User: The target is an anti-sigma factor antagonist from Bacteroidia: MNIETKQVNSITIMKLGETNRLYALNANIAKEKMNEFLSQPKSRLIVDFEEISFIDSSGFGALLSALKTSKEHKSFIKLCNINKDVMELIELMQLDSIFDILQDQTACINSFSSVE

The starting binder is a nanobody: QVQLVESGGGVVQPGRSLRLSCAASGFTDSIFFVGWYRQAPGKQRELVASIFDINGFLNYADSVKGRFTISRDNSKNTMYLQMNSLKPEDTAVYYCATLVADGGENYAYWGQGTQVTVSS

The two are predicted to dock like this:
């Protein structure tokens, strides 16, 4: 798994790549990387799943750990580019009610920068 | 494969309690998610309560928070839904479901359902 990161206006965008799977063999690597950013108070993280077509129990566990870390540190995580098969599992587990999931990176960026 | 059998449904008065059971058999070691769902006539199925096994994460629908408790007894491969302070709005068929990871795929298994009716 390759994890690319970039900064856009104080937002970290993390793209999971070089694999189509977030699963037992790489879930801990992804978890540790997400928590590195999320343990910083008020940090803003976007995780891009464009290349990911499969998530197993370890992958979902990594995402739930990241959500917990964000709550504990008052930081923010948003997910995007989730394919239909993965989204069906998310909806079945109703994880879409606890994660902030948007269409793509642009939608996630705009959701952080809105002044209402 | 996993087989699920629900039990414990029935007709009760408002304010009473019921305990639903979901007995799992078969290849249960790969279960990573357990959920109780309900469907009232003319409504969409909704998740009521769930356990995500790897983290122990619990989730409840807002409409049942503080009244319902999901639990499991691993020694019996049985999952429970304790339903306290029942309301007529809780009337539905209740289903248990599991997610299993096997061979690079995720599979959902469903029970047949058990009826809960809350009326005077």
């Amino acid at each position: 798994m390759n994890i690319e990161t970039k900064q856009v206006n104080s937002i970290t965008i993390m793209k999971l790549g070089e694999t189509n799977r977030l699963y037992a063999l790489n879930a801990n690597i992804a978890k540790e990387k997400m928590n590195e950013f999320l343990s910083q108070p008020k940090s803003r993280l976007i995780v891009d799943f464009e290349e990911i077509s499969f998530i197993d129990s370890s992958g979902f566990g990594a995402l739930l750990s990241a959500l917990k870390t964000s709550k504990e540190h008052k930081s923010f995580i948003k997910l995007c580019n989730i394919n239909k098969d993965v989204m069906e599992l998310i909806e079945l587990m109703q994880l879409d009610s606890i994660f902030d999931i948007l269409q793509d990176q642009t939608a996630c960026i705009n959701s952080f920068s809105s002044v209402e | 494969q996993v087989q699920l059998v629900e039990s414990g449904g029935g007709v009760v008065q408002p304010g009473r309690s019921l305990r639903l059971s979901c007995a799992a058999s078969g290849f249960t070691d790969s279960i990573f998610f357990v959920g109780w769902y309900r469907q009232a006539p003319g409504k969409q199925r909704e998740l009521v309560a769930s356990i995500f096994d790897i983290n122990g994460f619990l989730n409840y629908a807002d409409s049942v928070k503080g009244r319902f408790t999901i639990s499991r007894d691993n020694s019996k491969n049985t999952m429970y839904l304790q339903m306290n302070s029942l309301k007529p709005e809780d009337t539905a068929v209740y289903y248990c479901a599991t997610l299993v990871a096997d061979g690079g795929e995720n599979y959902a298994y469903w029970g047949q359902g058990t009826q809960v009716t809350v009326s005077s």

Where do they meet?

Reply: Numbering each chain sequentially, the site is largely helical, with hydrophobic target residues F60, L64, L89, L92 and M93. Binder F32 and F33 in CDR1, F52 and F57 in CDR2, and L99 and N106 in CDR3 cover much of it, while framework Y37 and W110 meet target L92. All structures and binding effects here are computed, and however plausible, none is measured.

User: What does the first trial, F33L/F57R, do?

Reply: Binder F33 rests on target M93, and binder F57 on target L64 and I98. Predicted binding is much weaker, so the starting design remains the baseline. No reliable pose emerges. Putting a charge against hydrophobic side chains may be costly, but either substitution could be responsible.

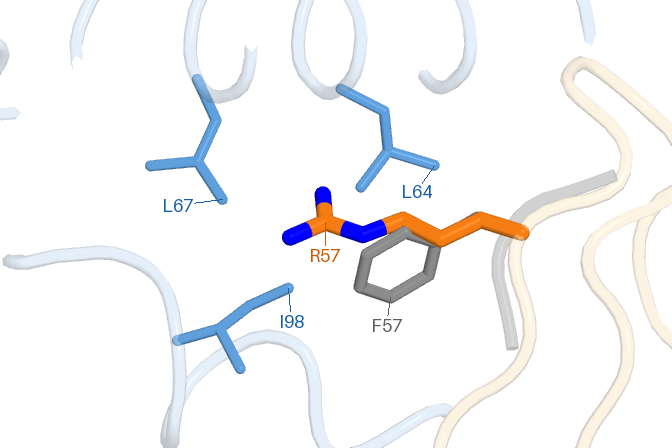
F57R is overlaid on the earlier pose near target L64, L67 and I98, with the old side chain gray, the new one orange and target residues blue. These views use one predicted model apiece and draw its polar contacts as dashes; the discussion ignores those that don't recur across predictions.

User: What about N55T?

Reply: Binder N55, in CDR2, lies against target G61 and hydrogen-bonds to its backbone. Predicted binding is essentially unchanged, and the baseline stays. Threonine only grazes target G61 and L64, and binder I54 leaves target S58, suggesting that these contacts, including the hydrogen bond, contribute little.

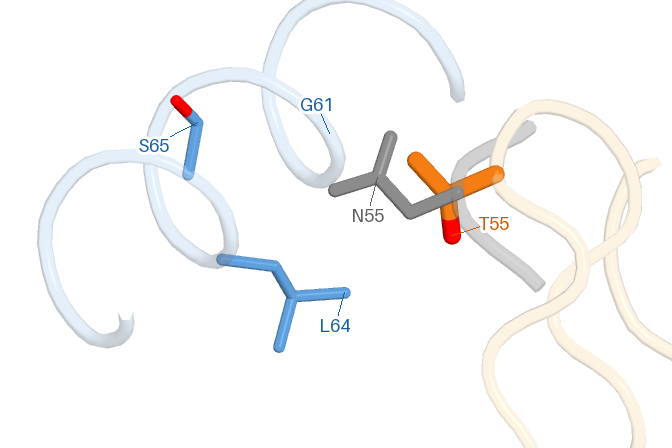
N55T is shown beside target G61, L64 and S65.

User: And F33I/L99I?

Reply: Both binder residues touch target M93, and L99 also reaches target L89 and L92. The modelled interaction gets weaker, so neither is kept. The isoleucines retain those partners, but binder F52 trades target S57 and G61 for L95, while binder F32 gains target F60. Branching nearer the backbone may alter how neighboring residues fit.

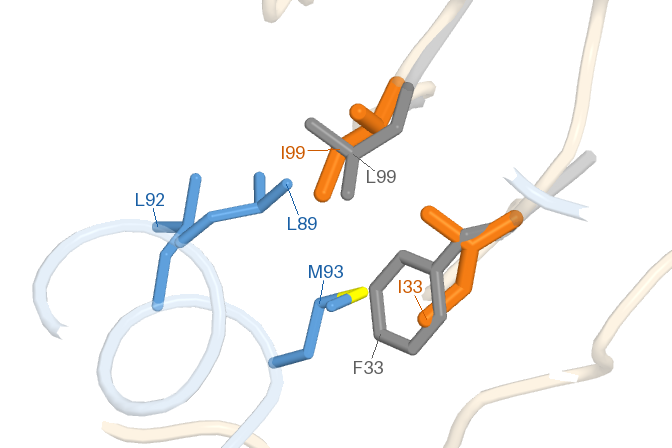
F33I/L99I is shown with target L89, L92 and M93.

User: How does F52W/N59K fare?

Reply: In CDR2, binder F52 spans target S57, F60, G61, L64 and M93, while binder N59 skims target M93, Q94 and S97. The pair is predicted to weaken binding and is dropped. The pose is uncertain, so crowding by the larger tryptophan is only a guess, and lysine may also matter.

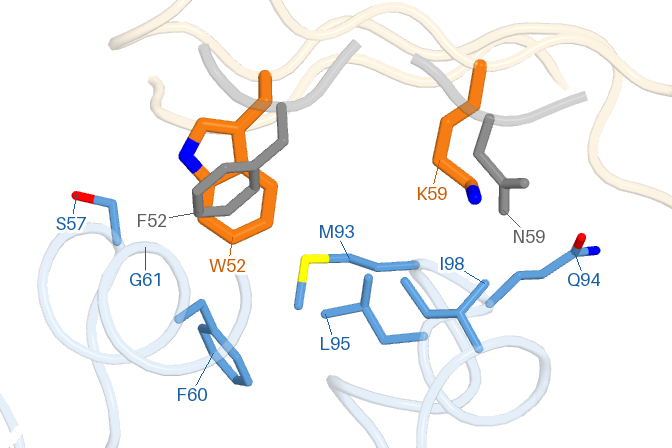
F52W/N59K appears near target S57, F60, M93 and Q94.

User: What happens with F33T/E105Y?

Reply: Binder F33 contacts target M93, and binder E105, in CDR3, brushes target F54. Predicted binding is reduced, leaving the baseline in place. Both replacements keep those contacts. Binder F32 gains target D56, F60 and L89, but binder F52 loses target M93. A small polar threonine may cover the methionine less well than a ring, though its effect is not isolated.

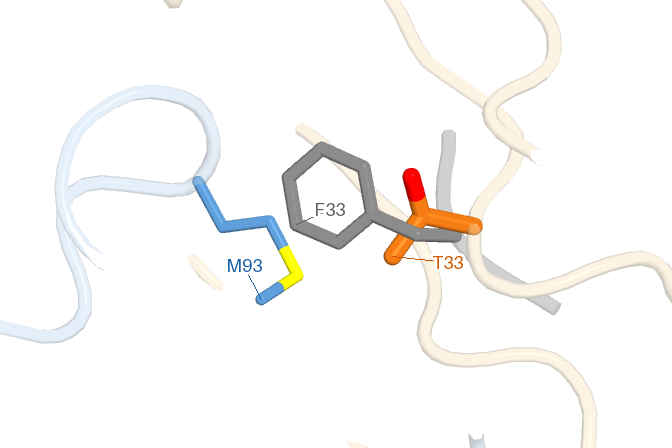
F33T is shown next to target M93.

User: And I54D/E105R?

Reply: Binder I54, in CDR2, sits against target S57 and S58, while binder E105 just reaches target F54. Predicted binding is stronger, and this becomes the baseline. Aspartate makes no lasting contact and arginine remains marginal, so contacts do not explain the gain. Longer-range electrostatics or better solvation of the loop might contribute.

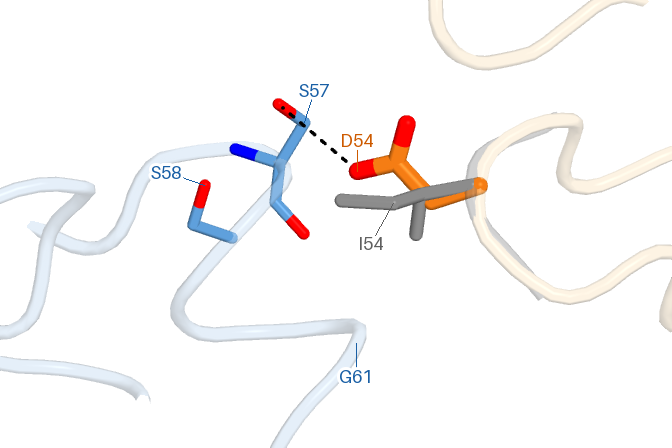
I54D is shown near target S57, S58 and G61.

User: What does F32S/R105K do?

Reply: Binder F32 leans on target S57, and binder R105 grazes target F54. The modelled interaction gets far weaker, and the pair is discarded. Serine hydrogen-bonds to target S57 and lysine stays peripheral, but the pose moves: binder L99 loses target L92 as binder N106 gains target F54. A hydrogen bond that competes with water probably cannot replace the ring's bulk.

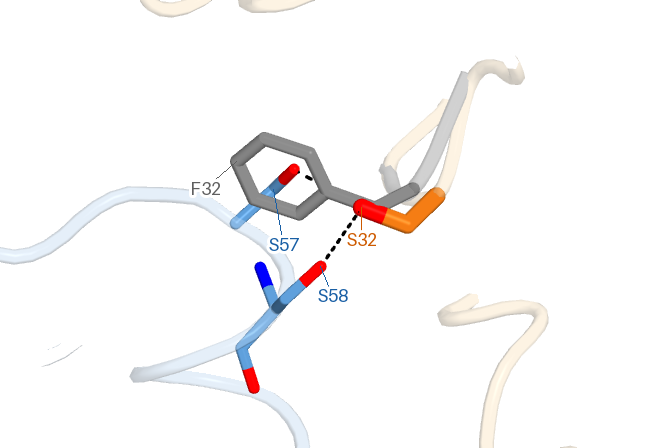
F32S is shown by target S57 and S58, with the old binder overlaid on the new pose.

User: What about G104E/R105K?

Reply: Both CDR3 residues lightly touch target F54, and binder G104 also skims target R21. Predicted binding is about the same, so the baseline holds. The new side chains remain just as peripheral. Lysine's apparent harmlessness here points toward F32S as the main cause of the previous loss.

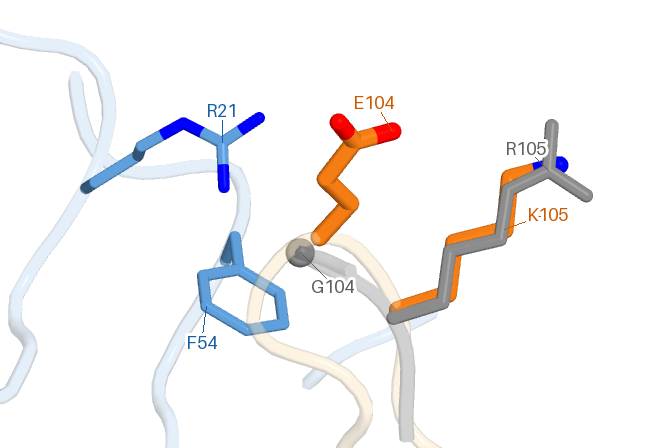
G104E/R105K appears with target R21 and F54.

User: How about F52I/F57W?

Reply: Binder F52 covers target S57, F60, G61, L64 and M93, and binder F57 now meets only target L64. Predicted binding is weaker, and neither is carried forward. Isoleucine touches just target L95, tryptophan reaches target L64 and I98, and binder F32 gains target F60. Shrinking one side chain while enlarging another may fit this surface poorly, but their effects cannot be separated.

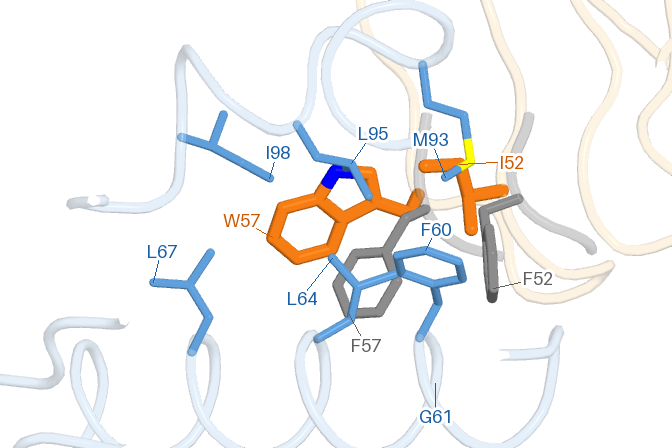
F52I/F57W is shown among target F60, L64, M93, L95 and I98.

User: And F32W/G104Y?

Reply: Binder F32 contacts target S57, while binder G104 hardly reaches target R21 and F54. The pair is predicted to strengthen binding and joins the baseline. Tryptophan spans target S57, F60 and M93, and tyrosine lies against target R21. Binder A101 also gains target F54, and the backbone of binder G103 hydrogen-bonds to target R21. Either may help, since tryptophan can bury more hydrophobic surface and aromatic rings pair well with arginine.

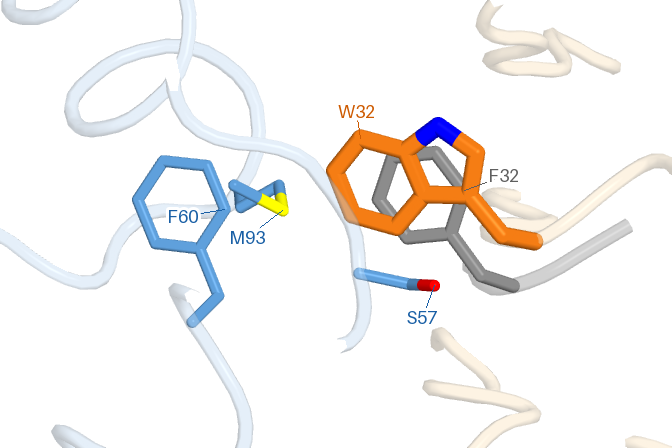
F32W is shown with target S57, F60 and M93.

User: What comes of F52I/L99I?

Reply: Binder F52 still spans target S57, F60, G61, L64 and M93, and binder L99 meets target L89, L92 and M93. Predicted binding is improved, making this the baseline. Binder I52 keeps only target M93, binder I99 retains leucine's partners, and binder W32 adds target D56. Each substitution belonged to an unfavorable pair earlier. Their former companions may have been at fault, or a smaller residue at 52 may suit W32.

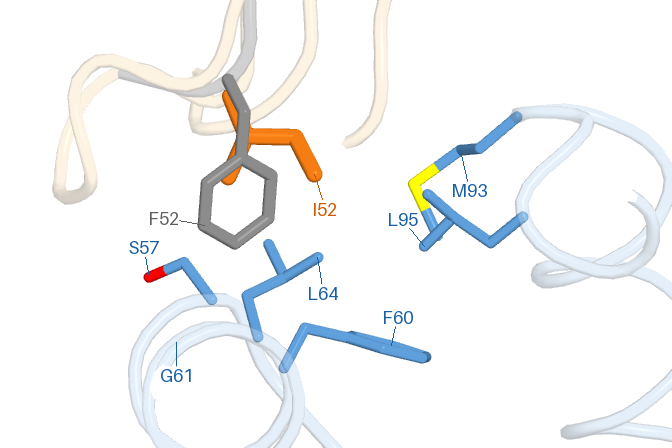
F52I appears beside target S57, F60, L64 and M93.

User: What does I52F/D54Q do?

Reply: Binder I52 touches target M93, and binder D54 has no stable partner. The modelled interaction gets weaker, so both stay as they were. Phenylalanine reaches target L64, M93 and L95, glutamine finds no partner, and binder W32 loses target D56. The ring may disturb the tryptophan, or removing the negative charge may matter.

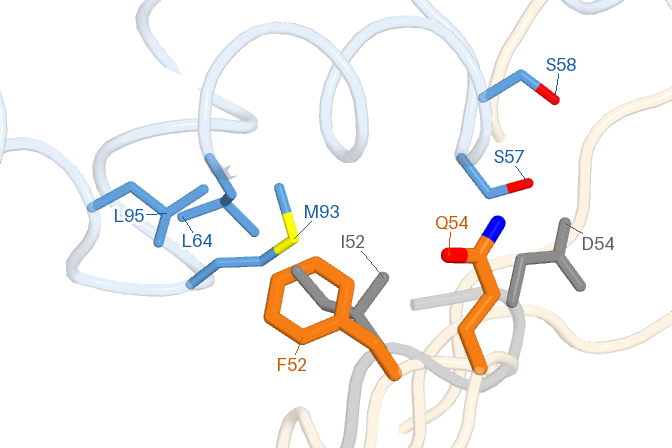
I52F/D54Q is shown near target S57, S58, L64, M93 and L95.

User: And F33Y alone?

Reply: Binder F33 rests against target M93. Predicted binding is effectively unchanged, and phenylalanine stays. Tyrosine keeps that contact and adds target L92, which binder I99 loses, so the two effects may cancel.

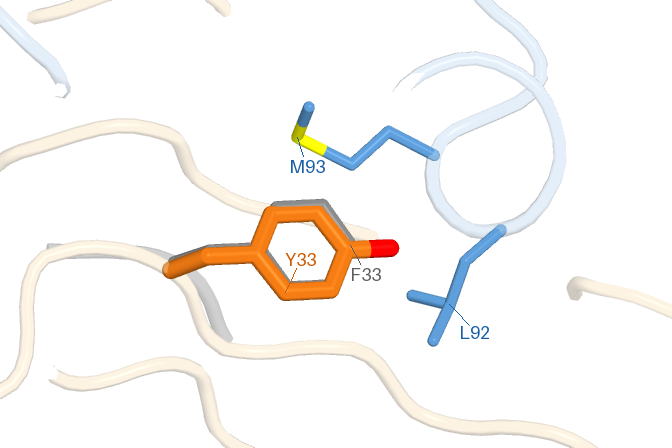
F33Y is shown with target L92 and M93.

User: What about A108V?

Reply: Binder A108, in CDR3, only skims target L92. The modelled interaction gets stronger, and valine enters the baseline. It sits against target L92, although binder I99 loses target L89. This substitution earns the credit alone, probably because its extra methyl groups fill space beside a leucine already flanked by binder Y37 and W110.

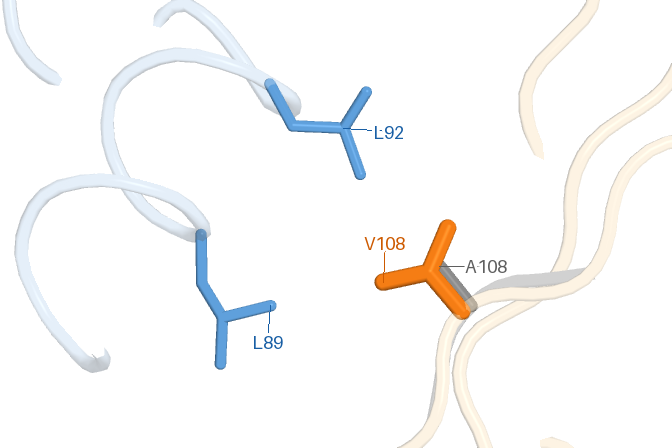
A108V appears next to target L89 and L92.

User: How does F33Y/V34M fare?

Reply: Binder F33 meets target M93, while its CDR1 neighbor V34 makes no sustained target contact. Predicted binding stays about level, and the baseline is retained. Tyrosine keeps target M93, binder I52 loses it, and the new methionine stays off the target. The pair seems to add nothing useful to the interface.

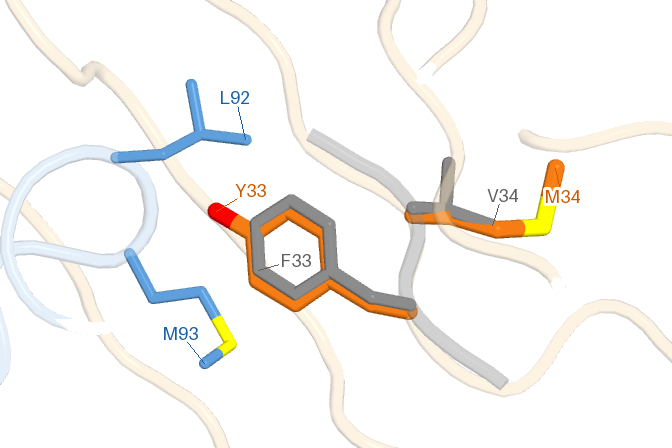
F33Y/V34M is shown near target L92 and M93.

User: And I52F/G103W?

Reply: Binder I52 contacts target M93, and binder G103, in CDR3, hydrogen-bonds through its backbone to target R21. Predicted binding is reduced, so the pair is dropped. Phenylalanine regains its original broad footprint, and tryptophan keeps the hydrogen bond while adding target Y23 and L25. However, binder A101 and Y104 lose target F54 and R21, respectively. The added bulk may unsettle CDR3, and F52 may again suit W32 poorly.

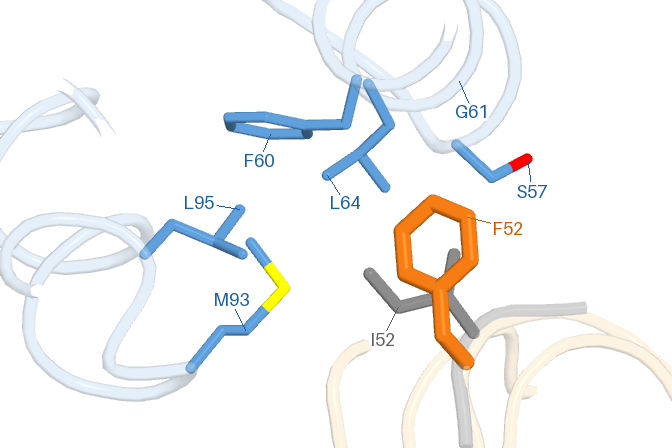
I52F is shown among target S57, F60, G61, L64 and M93.

User: What happens with R105V/N106W?

Reply: Binder R105 brushes target F54, while binder N106 lies against target F54 and L89 and hydrogen-bonds to the backbone of target I55. The pair is predicted to weaken binding greatly and is rejected. Valine stays marginal. Tryptophan keeps a hydrogen bond there and touches target F54, I55, D85, V86 and L89. Yet binder W32, I52 and A101 lose target D56, M93 and F54, respectively. The large ring may pry its neighbors away, and losing arginine's charge could contribute.

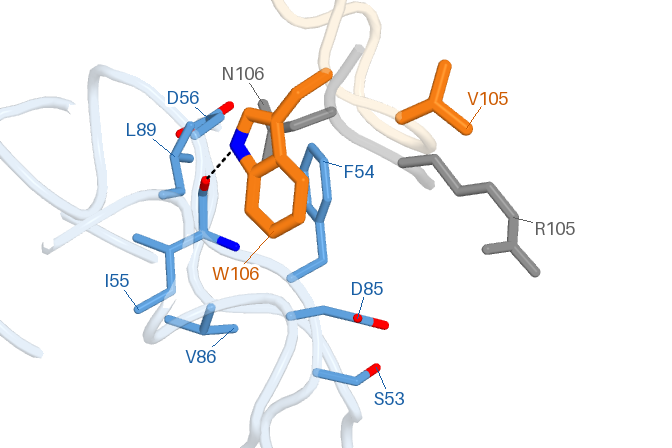
R105V/N106W appears with target F54, I55, D85, V86 and L89.

User: What about Y104R/R105G?

Reply: Binder Y104 rests on target R21, and binder R105 grazes target F54. Predicted binding is weaker, and the baseline stands. The new arginine has no steady partner, and glycine only skims target F54. Replacing a ring with a like charge near target R21 is a plausible cause, though glycine may also loosen the loop.

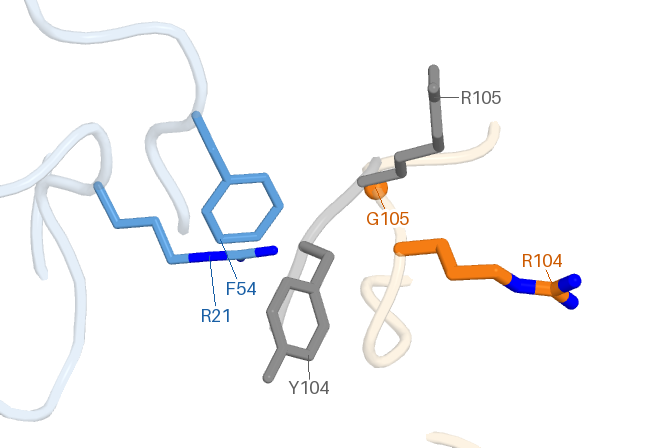
Y104R/R105G is shown beside target R21 and F54.

User: And F33Y on the current baseline?

Reply: Binder F33 still touches target M93. Predicted binding is again about the same, so F33 remains. Tyrosine makes the same contact, suggesting that the ring does the work and the hydroxyl adds little.

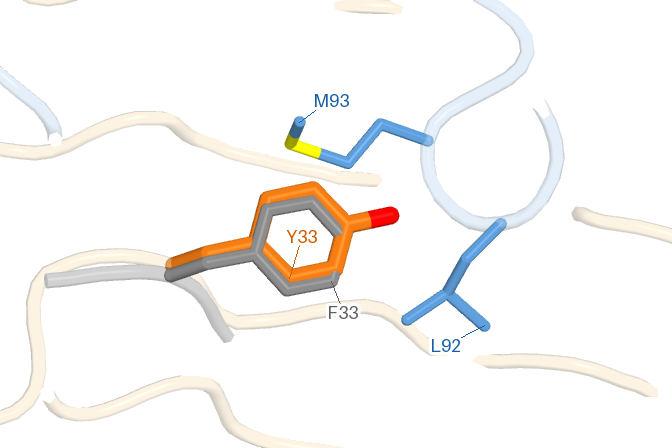
F33Y appears alongside target L92 and M93.

User: Which design comes out best overall?

Reply: It carries F32W/F52I/I54D/L99I/G104Y/E105R/A108V. Its predicted binding is far stronger than the starting design's, and its interface is modelled with confidence.

Its sequence is: QVQLVESGGGVVQPGRSLRLSCAASGFTDSIWFVGWYRQAPGKQRELVASIIDDNGFLNYADSVKGRFTISRDNSKNTMYLQMNSLKPEDTAVYYCATIVADGYRNYVYWGQGTQVTVSS

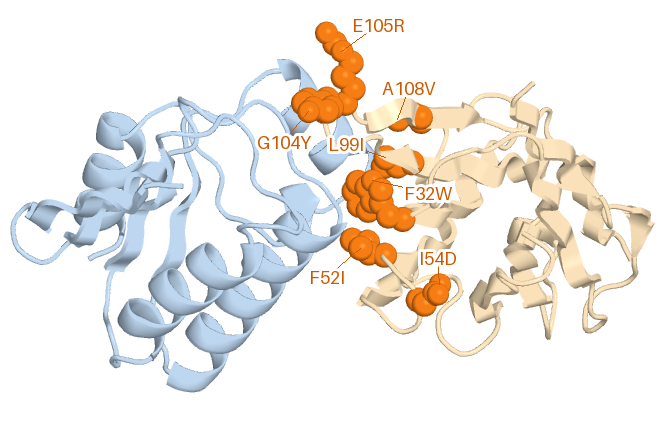
The whole final complex is shown with the target pale blue, the binder pale orange and side chains that differ from the start as orange spheres.

User: What does this target want from a binder?

Reply: The predictions favor closely fitted hydrophobic cover over target F60, L92 and M93. On the binder, that means a large aromatic at 32, phenylalanine or tyrosine at 33 and, alongside W32, isoleucines at 52 and 99. Binder V108 joins Y37 and W110 around target L92, while binder F57 covers target L64 and framework L47 meets target Q94.

Around target R21, F54 and I55, they favor binder Y104 against the arginine, with small A101 and G103 nearby and a compact hydrogen-bonding residue such as N106. Binder D54 and R105 are favored as a pair despite little direct contact.

Judging from paired substitutions, the predictions discourage small polar residues at binder position 32, losing the ring at 33, arginine at 57 or 104, and tryptophan at 103 or 106. Extra contact seems to help only when the neighboring side chains still fit.